The target was the Holliday junction ATP-dependent DNA helicase from Pseudomonadota, possibly a single domain of it.

Target sequence: MSMPEGFDYMDRKLLLAVIDKFFGGPVGLDNLAAAIGEERETIEDVLEPYLIQQGFLQRTPRGRMATTRAWNHFGITPPEMP

Starting minibinder sequence: DREIEEAKALLLEMAKNLAAMLARELRRQDPGLTRAELRAKTLAYLYSWFDAVDNLESARKYYSRGFTPAAMQRFIDRNVGRIVDEVLDMPPQ

All structures and binding outcomes described here were predicted by computation, and none was measured.

The first step, N55K in binder helix 2, was predicted to be advantageous. The starting design could not be placed reliably on the target, whereas the variant adopted a defined pose with K55 against target I76. Lysine's long aliphatic stem may suit this nonpolar neighbour better than the short amide of asparagine. The variant became the parent sequence, the best design so far and the basis for the next mutation and comparison.

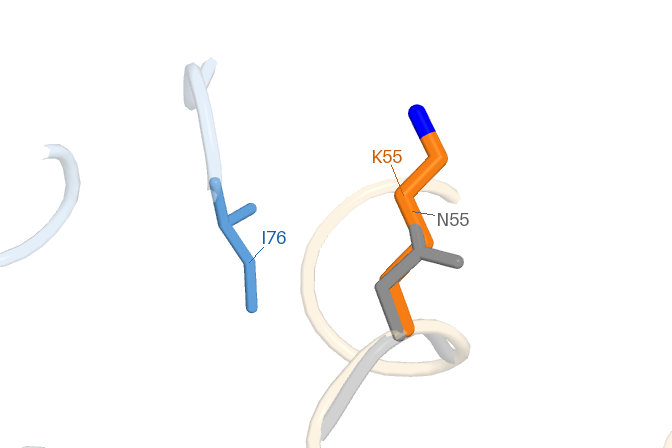
Binder N55K beside target I76, with the old side chain in gray, the new one in orange and the target in blue, as in all close-ups. These views use one predicted model apiece and draw its polar contacts as dashes; the text counts only contacts that most of the models share.

S48T, also in helix 2, ranked far worse and was discarded. Binder S48 had rested against target P79, but with threonine the binding mode became uncertain. The added methyl group branches close to the backbone and may have been hard to accommodate at this point in the helix.

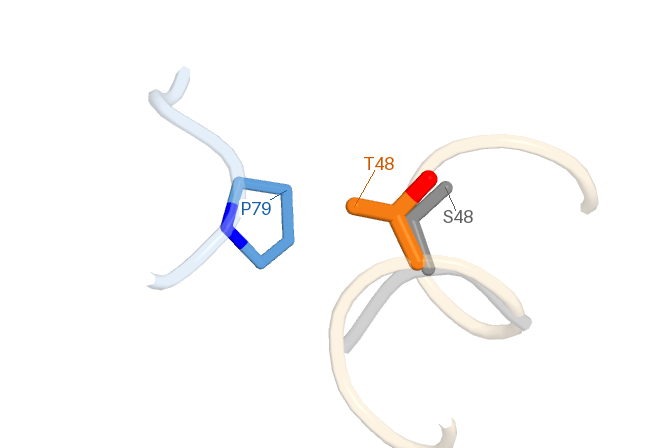
Binder S48T near target P79, with the variant superimposed on the earlier design's pose.

L18F in helix 1 ranked better and was carried forward. Binder L18 had touched target P26 and M65, while F18 lay against M65 and M81, where flexible methionine side chains probably suited the aromatic ring. Binder E25 and Y45 also gained contact with target P82, and binder S48 formed a hydrogen bond to the backbone of target E80. In exchange, binder N17 left target R62, and binder M21 left target T60 and R62.

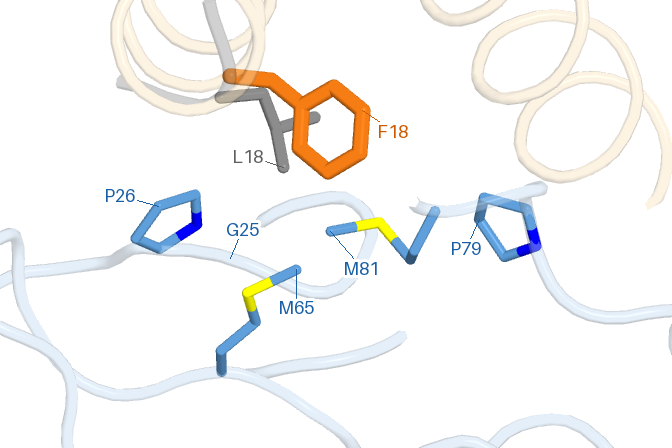
Binder L18F with target G25, P26, M65, P79 and M81.

Together, L10M in helix 1 and L56P in the loop after helix 2 were predicted to be severely damaging, and neither was kept. Binder L10 had contacted target F22 and F23, and binder L56 had nestled among target I19, D20, F23, W71 and I76. No dependable pose emerged for the variant. Proline could have both reduced hydrophobic packing and constrained the loop, but this step did not separate the two mutations.

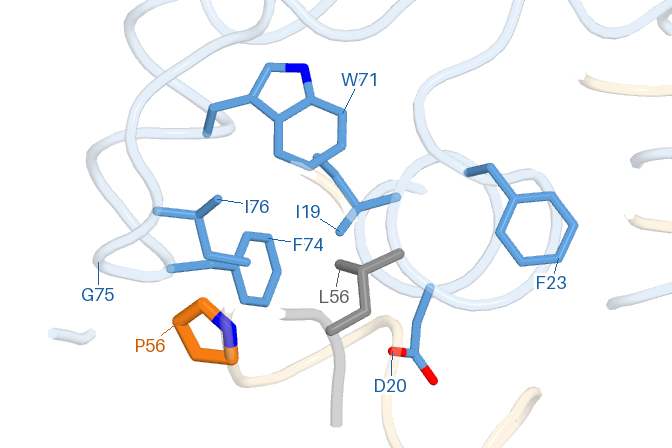
Binder L56P with target I19, D20, F23, W71, F74, G75 and I76, the variant overlaid on the earlier design's pose.

With M21W in helix 1, the design ranked far better and became the parent sequence. Binder W21 preserved the methionine's contacts with target M65 and M81 and extended to T60 and P82, suggesting that the broad indole covered this largely nonpolar surface more fully. Binder N17 regained target R62. The improvement came despite lost contacts of binder M14, K55 and L56 with target G25, I76 and D20, respectively.

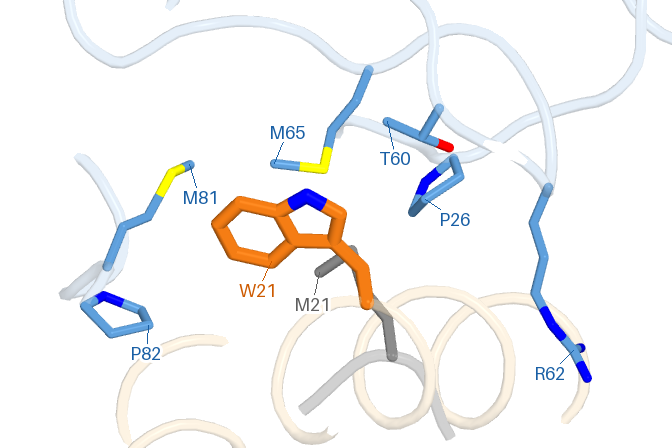
Binder M21W with target P26, T60, R62, M65, M81 and P82.

M90Q, in the binder's C-terminal loop, ranked far worse and was dropped. M90 had lain against target R62, whereas glutamine found no consistent partner on the target and the binder shifted position. Methionine's nonpolar packing may have held the loop in a way that a polar amide could not.

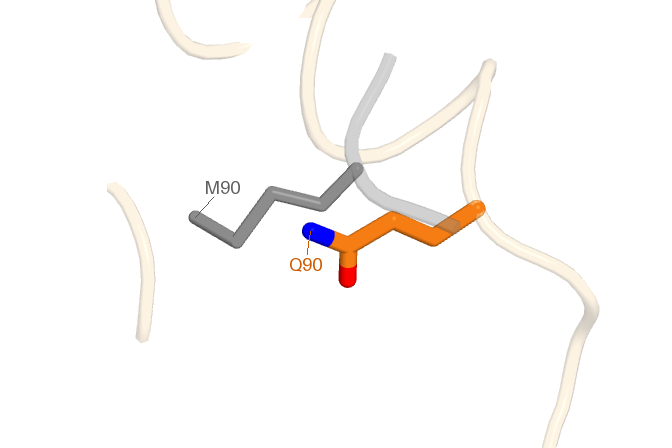
Binder M90Q, with the old binder overlaid on the new pose and no target residue near enough to draw.

The helix 2 mutation Y45I was predicted to be strongly damaging and was not retained. Binder Y45 had spanned target E80, M81 and P82, but isoleucine reached only E80. Binder L10, N17 and F18 also lost their respective contacts with target F22, R62 and P26. Branching at the β-carbon may have left isoleucine poorly shaped to follow the target's C-terminal tail out to P82.

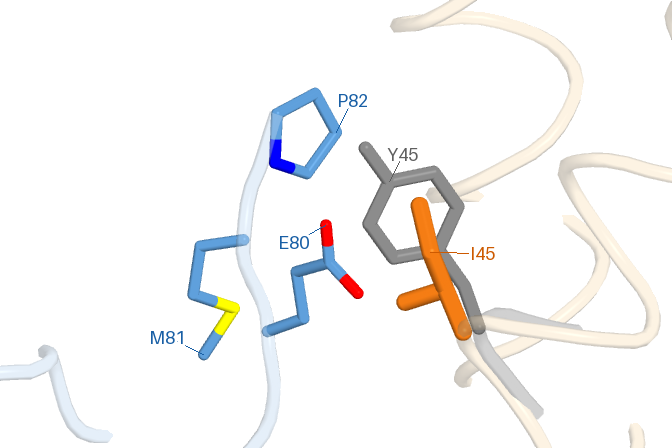
Binder Y45I beside target E80, M81 and P82.

L22R in helix 1 ranked far worse, leaving the parent sequence unchanged. Binder L22 had touched target P82, and the arginine variant could not be positioned with confidence. A long, charged side chain was probably a poor match for the nonpolar packing around the proline ring.

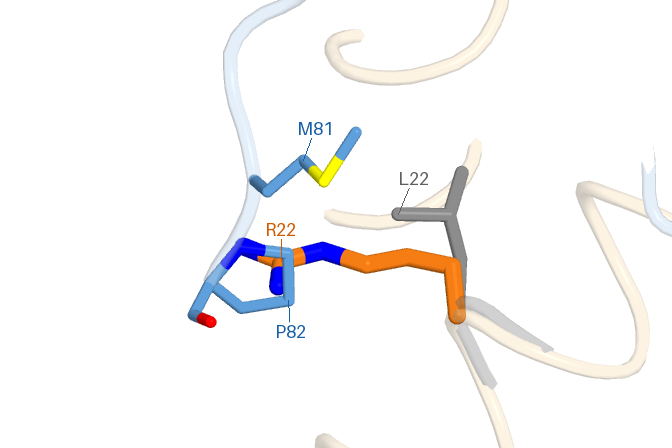
Binder L22R near target M81 and P82, with the variant superimposed on the earlier design's pose.

At the same position, L22V was predicted to be tolerated, ranking about level with the parent sequence, and was not adopted. Valine maintained the contact with target P82, so a smaller aliphatic residue appeared sufficient. Binder F18 lost target P26, and binder Q29 lost both its packing against target P82 and its hydrogen bond to that residue's backbone, at no evident cost.

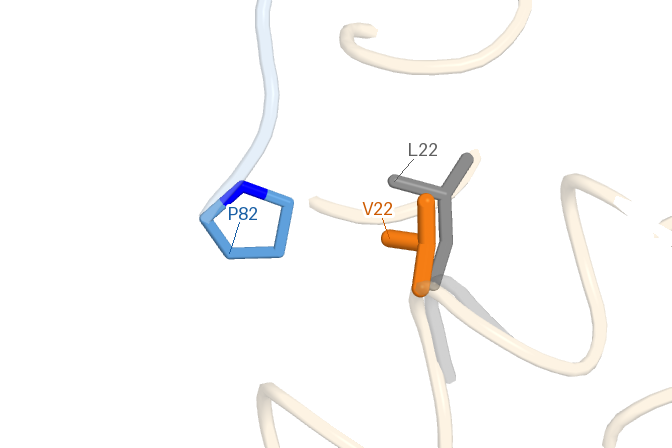
Binder L22V beside target P82.

S58N in helix 3 left the ranking essentially unchanged, and serine was retained. Both binder residues lay against target D20, hydrogen bonding to it through their own backbone and also bonding to its backbone. Either small polar side chain seemed able to support this arrangement.

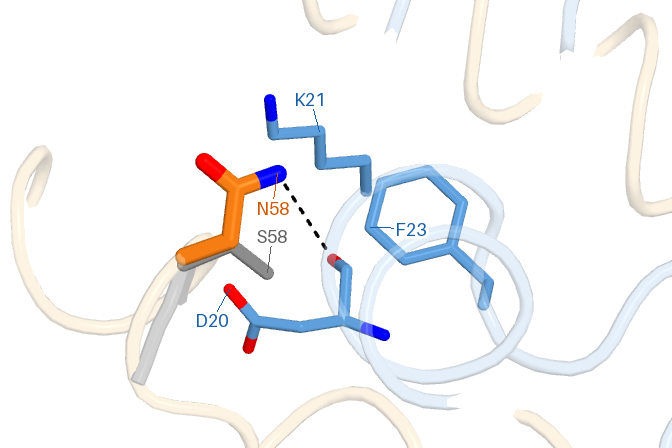
Binder S58N with target D20, K21 and F23.

Y45L was predicted to be tolerated, though it brought no gain and was not carried forward. Binder L45 gave up the tyrosine's contact with target M81 but held E80 and P82. An aromatic ring therefore appeared dispensable. The contrast with isoleucine, an isomer of leucine, pointed to side-chain shape and reach toward target P82 as the more important properties.

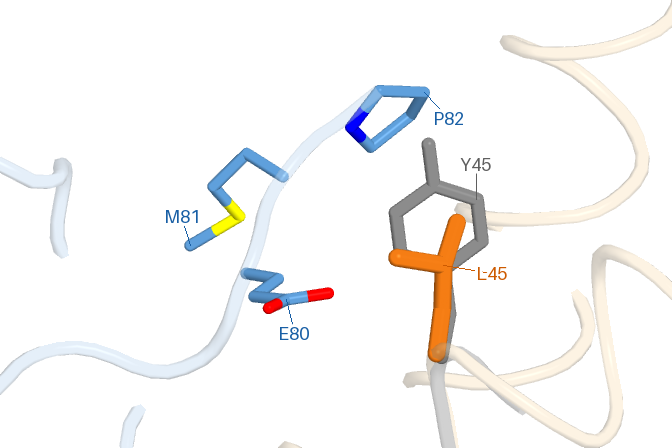
Binder Y45L beside target E80, M81 and P82.

N17D in helix 1 ranked worse and was set aside. Binder N17 had hydrogen bonded to target R62 and to the backbone of target P26. Aspartate still touched both and formed a salt bridge with R62, but lost the backbone bond, which a carboxylate cannot donate. The charge pair apparently did not compensate. Elsewhere, binder M14 gained target G25 and binder L10 lost target F22.

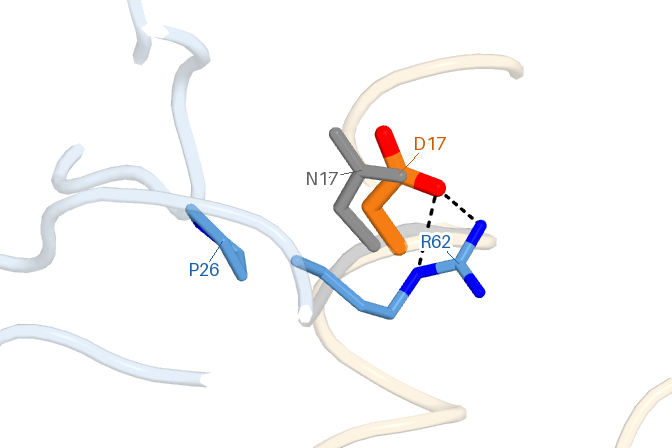
Binder N17D with target P26 and R62.

Combining L10V and W21L in helix 1 was predicted to be highly damaging, and the parent sequence stood. Binder V10 still contacted target F22 and F23. Binder L21 kept target T60 and M65 but exchanged M81 and P82 for P26, P61 and R62. Binder M14 moved from target F23 to V27, and binder K55 recovered target I76. Losing the tryptophan's reach to the target's tail was a plausible cause, given the M21W result, although neither mutation was tested alone.

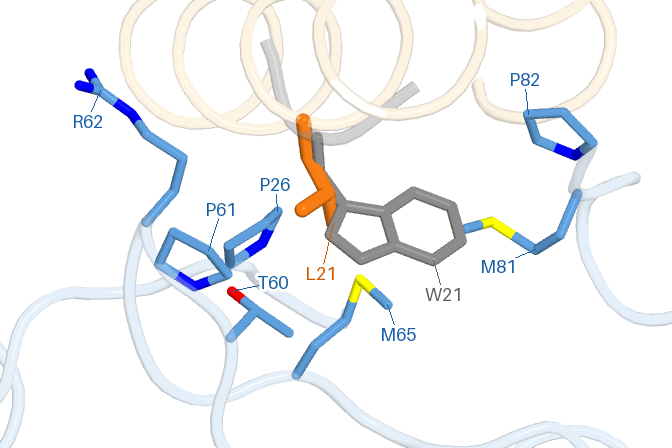
Binder W21L with target P26, T60, P61, R62, M65, M81 and P82.

N17D paired with L22W ranked far worse and was rejected. Binder N17 had engaged target P26 and R62, and binder L22 target P82, but the variant yielded no reliable arrangement of the complex. Because N17D alone had been less damaging, tryptophan probably added to the penalty, perhaps by crowding the space near target P82.

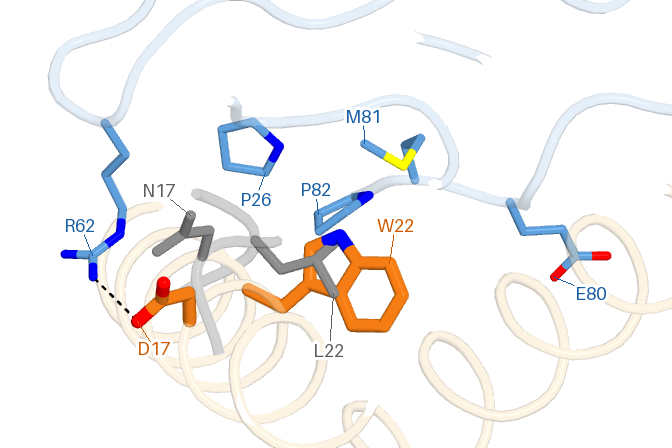
Binder N17D and L22W with target P26, R62, E80, M81 and P82, the variant overlaid on the earlier design's pose.

The loop mutation L56V was predicted to be severely damaging, so leucine stayed. Binder L56 had fitted against target I19, F23, W71 and I76, whereas valine made no persistent contact with the target. Binder S58 also lost its hydrogen bond to the backbone of target D20. Hydrophobicity alone seemed insufficient here, and the patch probably required leucine's length and shape.

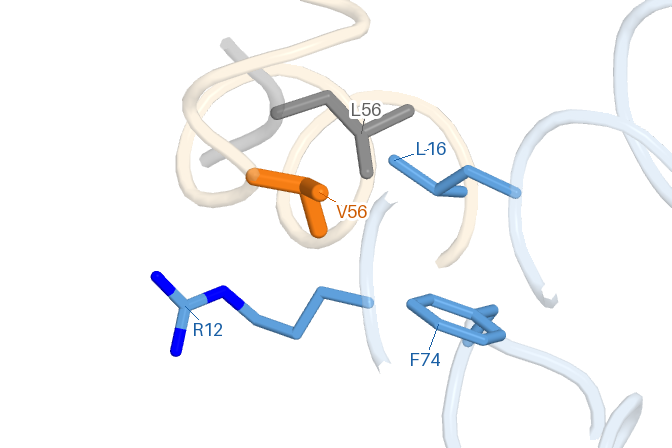
Binder L56V with target R12, L16 and F74, the old binder overlaid on the new pose.

L10H and R24D, both in helix 1, together ranked better and entered the parent sequence. Binder H10 kept target F23, lost F22 and gained a hydrogen bond to the backbone of target K21. Binder R24 had touched target P61, while D24 formed a salt bridge with target R62, plausibly replacing repulsion with attraction. Target R62 also gained a hydrogen bond from the binder backbone at A20 and contact with binder Q93, and binder W21 reached target P26. Binder N17 lost its interactions with target R62 and its bond to the P26 backbone. The benefit could not be assigned to either mutation alone.

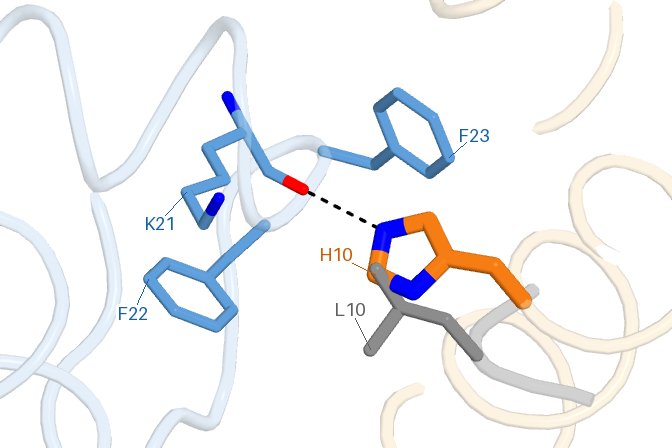
Binder L10H with target K21, F22 and F23.

S48K ranked about the same as the parent sequence and was not adopted. Binder K48 remained against target E80, replacing serine's hydrogen bond to its backbone with a salt bridge, apparently an even trade. Acceptance of this long side chain suggested that threonine's earlier penalty arose from branching rather than size.

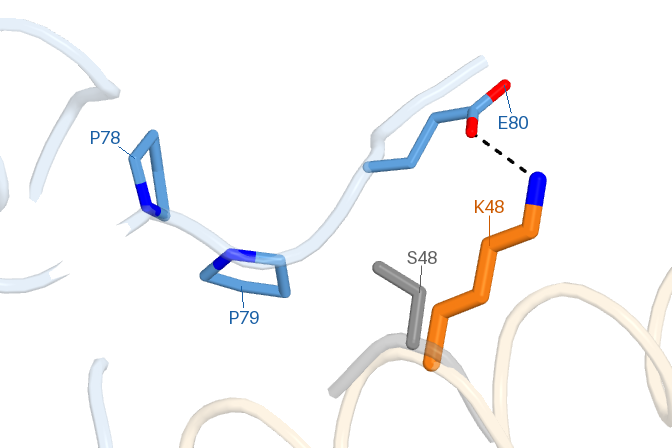
Binder S48K with target P78, P79 and E80.

At the binder's C-terminus, Q93M was predicted to be tolerated without improving the ranking, and glutamine was kept. Methionine preserved the contact with target R62 and added target P61. Extra packing from a probably mobile chain end may have contributed little.

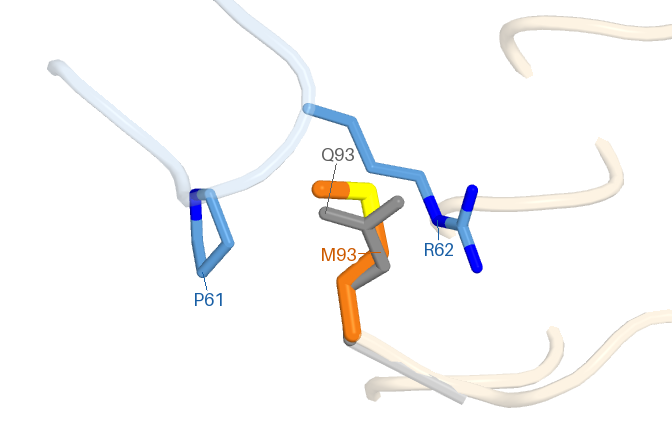
Binder Q93M beside target P61 and R62.

The best design overall carried L10H, L18F, M21W, R24D and N55K. It ranked far better than the starting design, and its interface was predicted with confidence.

Final sequence: DREIEEAKAHLLEMAKNFAAWLADELRRQDPGLTRAELRAKTLAYLYSWFDAVDKLESARKYYSRGFTPAAMQRFIDRNVGRIVDEVLDMPPQ

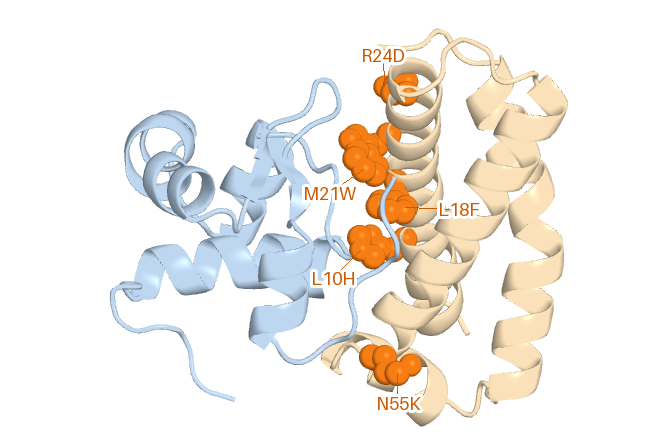
The whole final complex, with the target in pale blue, the binder in pale orange and side chains that differ from the start as orange spheres.

Taken together, the predictions favored a binder that covered two largely nonpolar regions of the target. Around target P26, T60, M65, M81 and P82, they favored large aromatics at binder positions 18 and 21, supported by a compact aliphatic residue at 22 and tyrosine or leucine at 45. At target I19, F23, W71 and I76, they favored leucine at binder position 56, with lysine beside it at 55. Binder L11, M14, W49 and V53 also surrounded target F23, but were not varied.

Among polar contacts, the predictions favored histidine at binder position 10 together with aspartate at 24, facing the target K21 backbone and target R62, respectively. Serine or asparagine at binder position 58 suited target D20, and serine or lysine at 48 suited target E80. They disfavored the β-branched replacements tried at binder positions 45, 48 and 56, arginine and probably tryptophan at 22, aspartate at 17, and glutamine in place of methionine at 90. A new salt bridge or added contact did not by itself ensure stronger predicted binding, which appeared to depend more on side chains shaped to fit the target's nonpolar surfaces.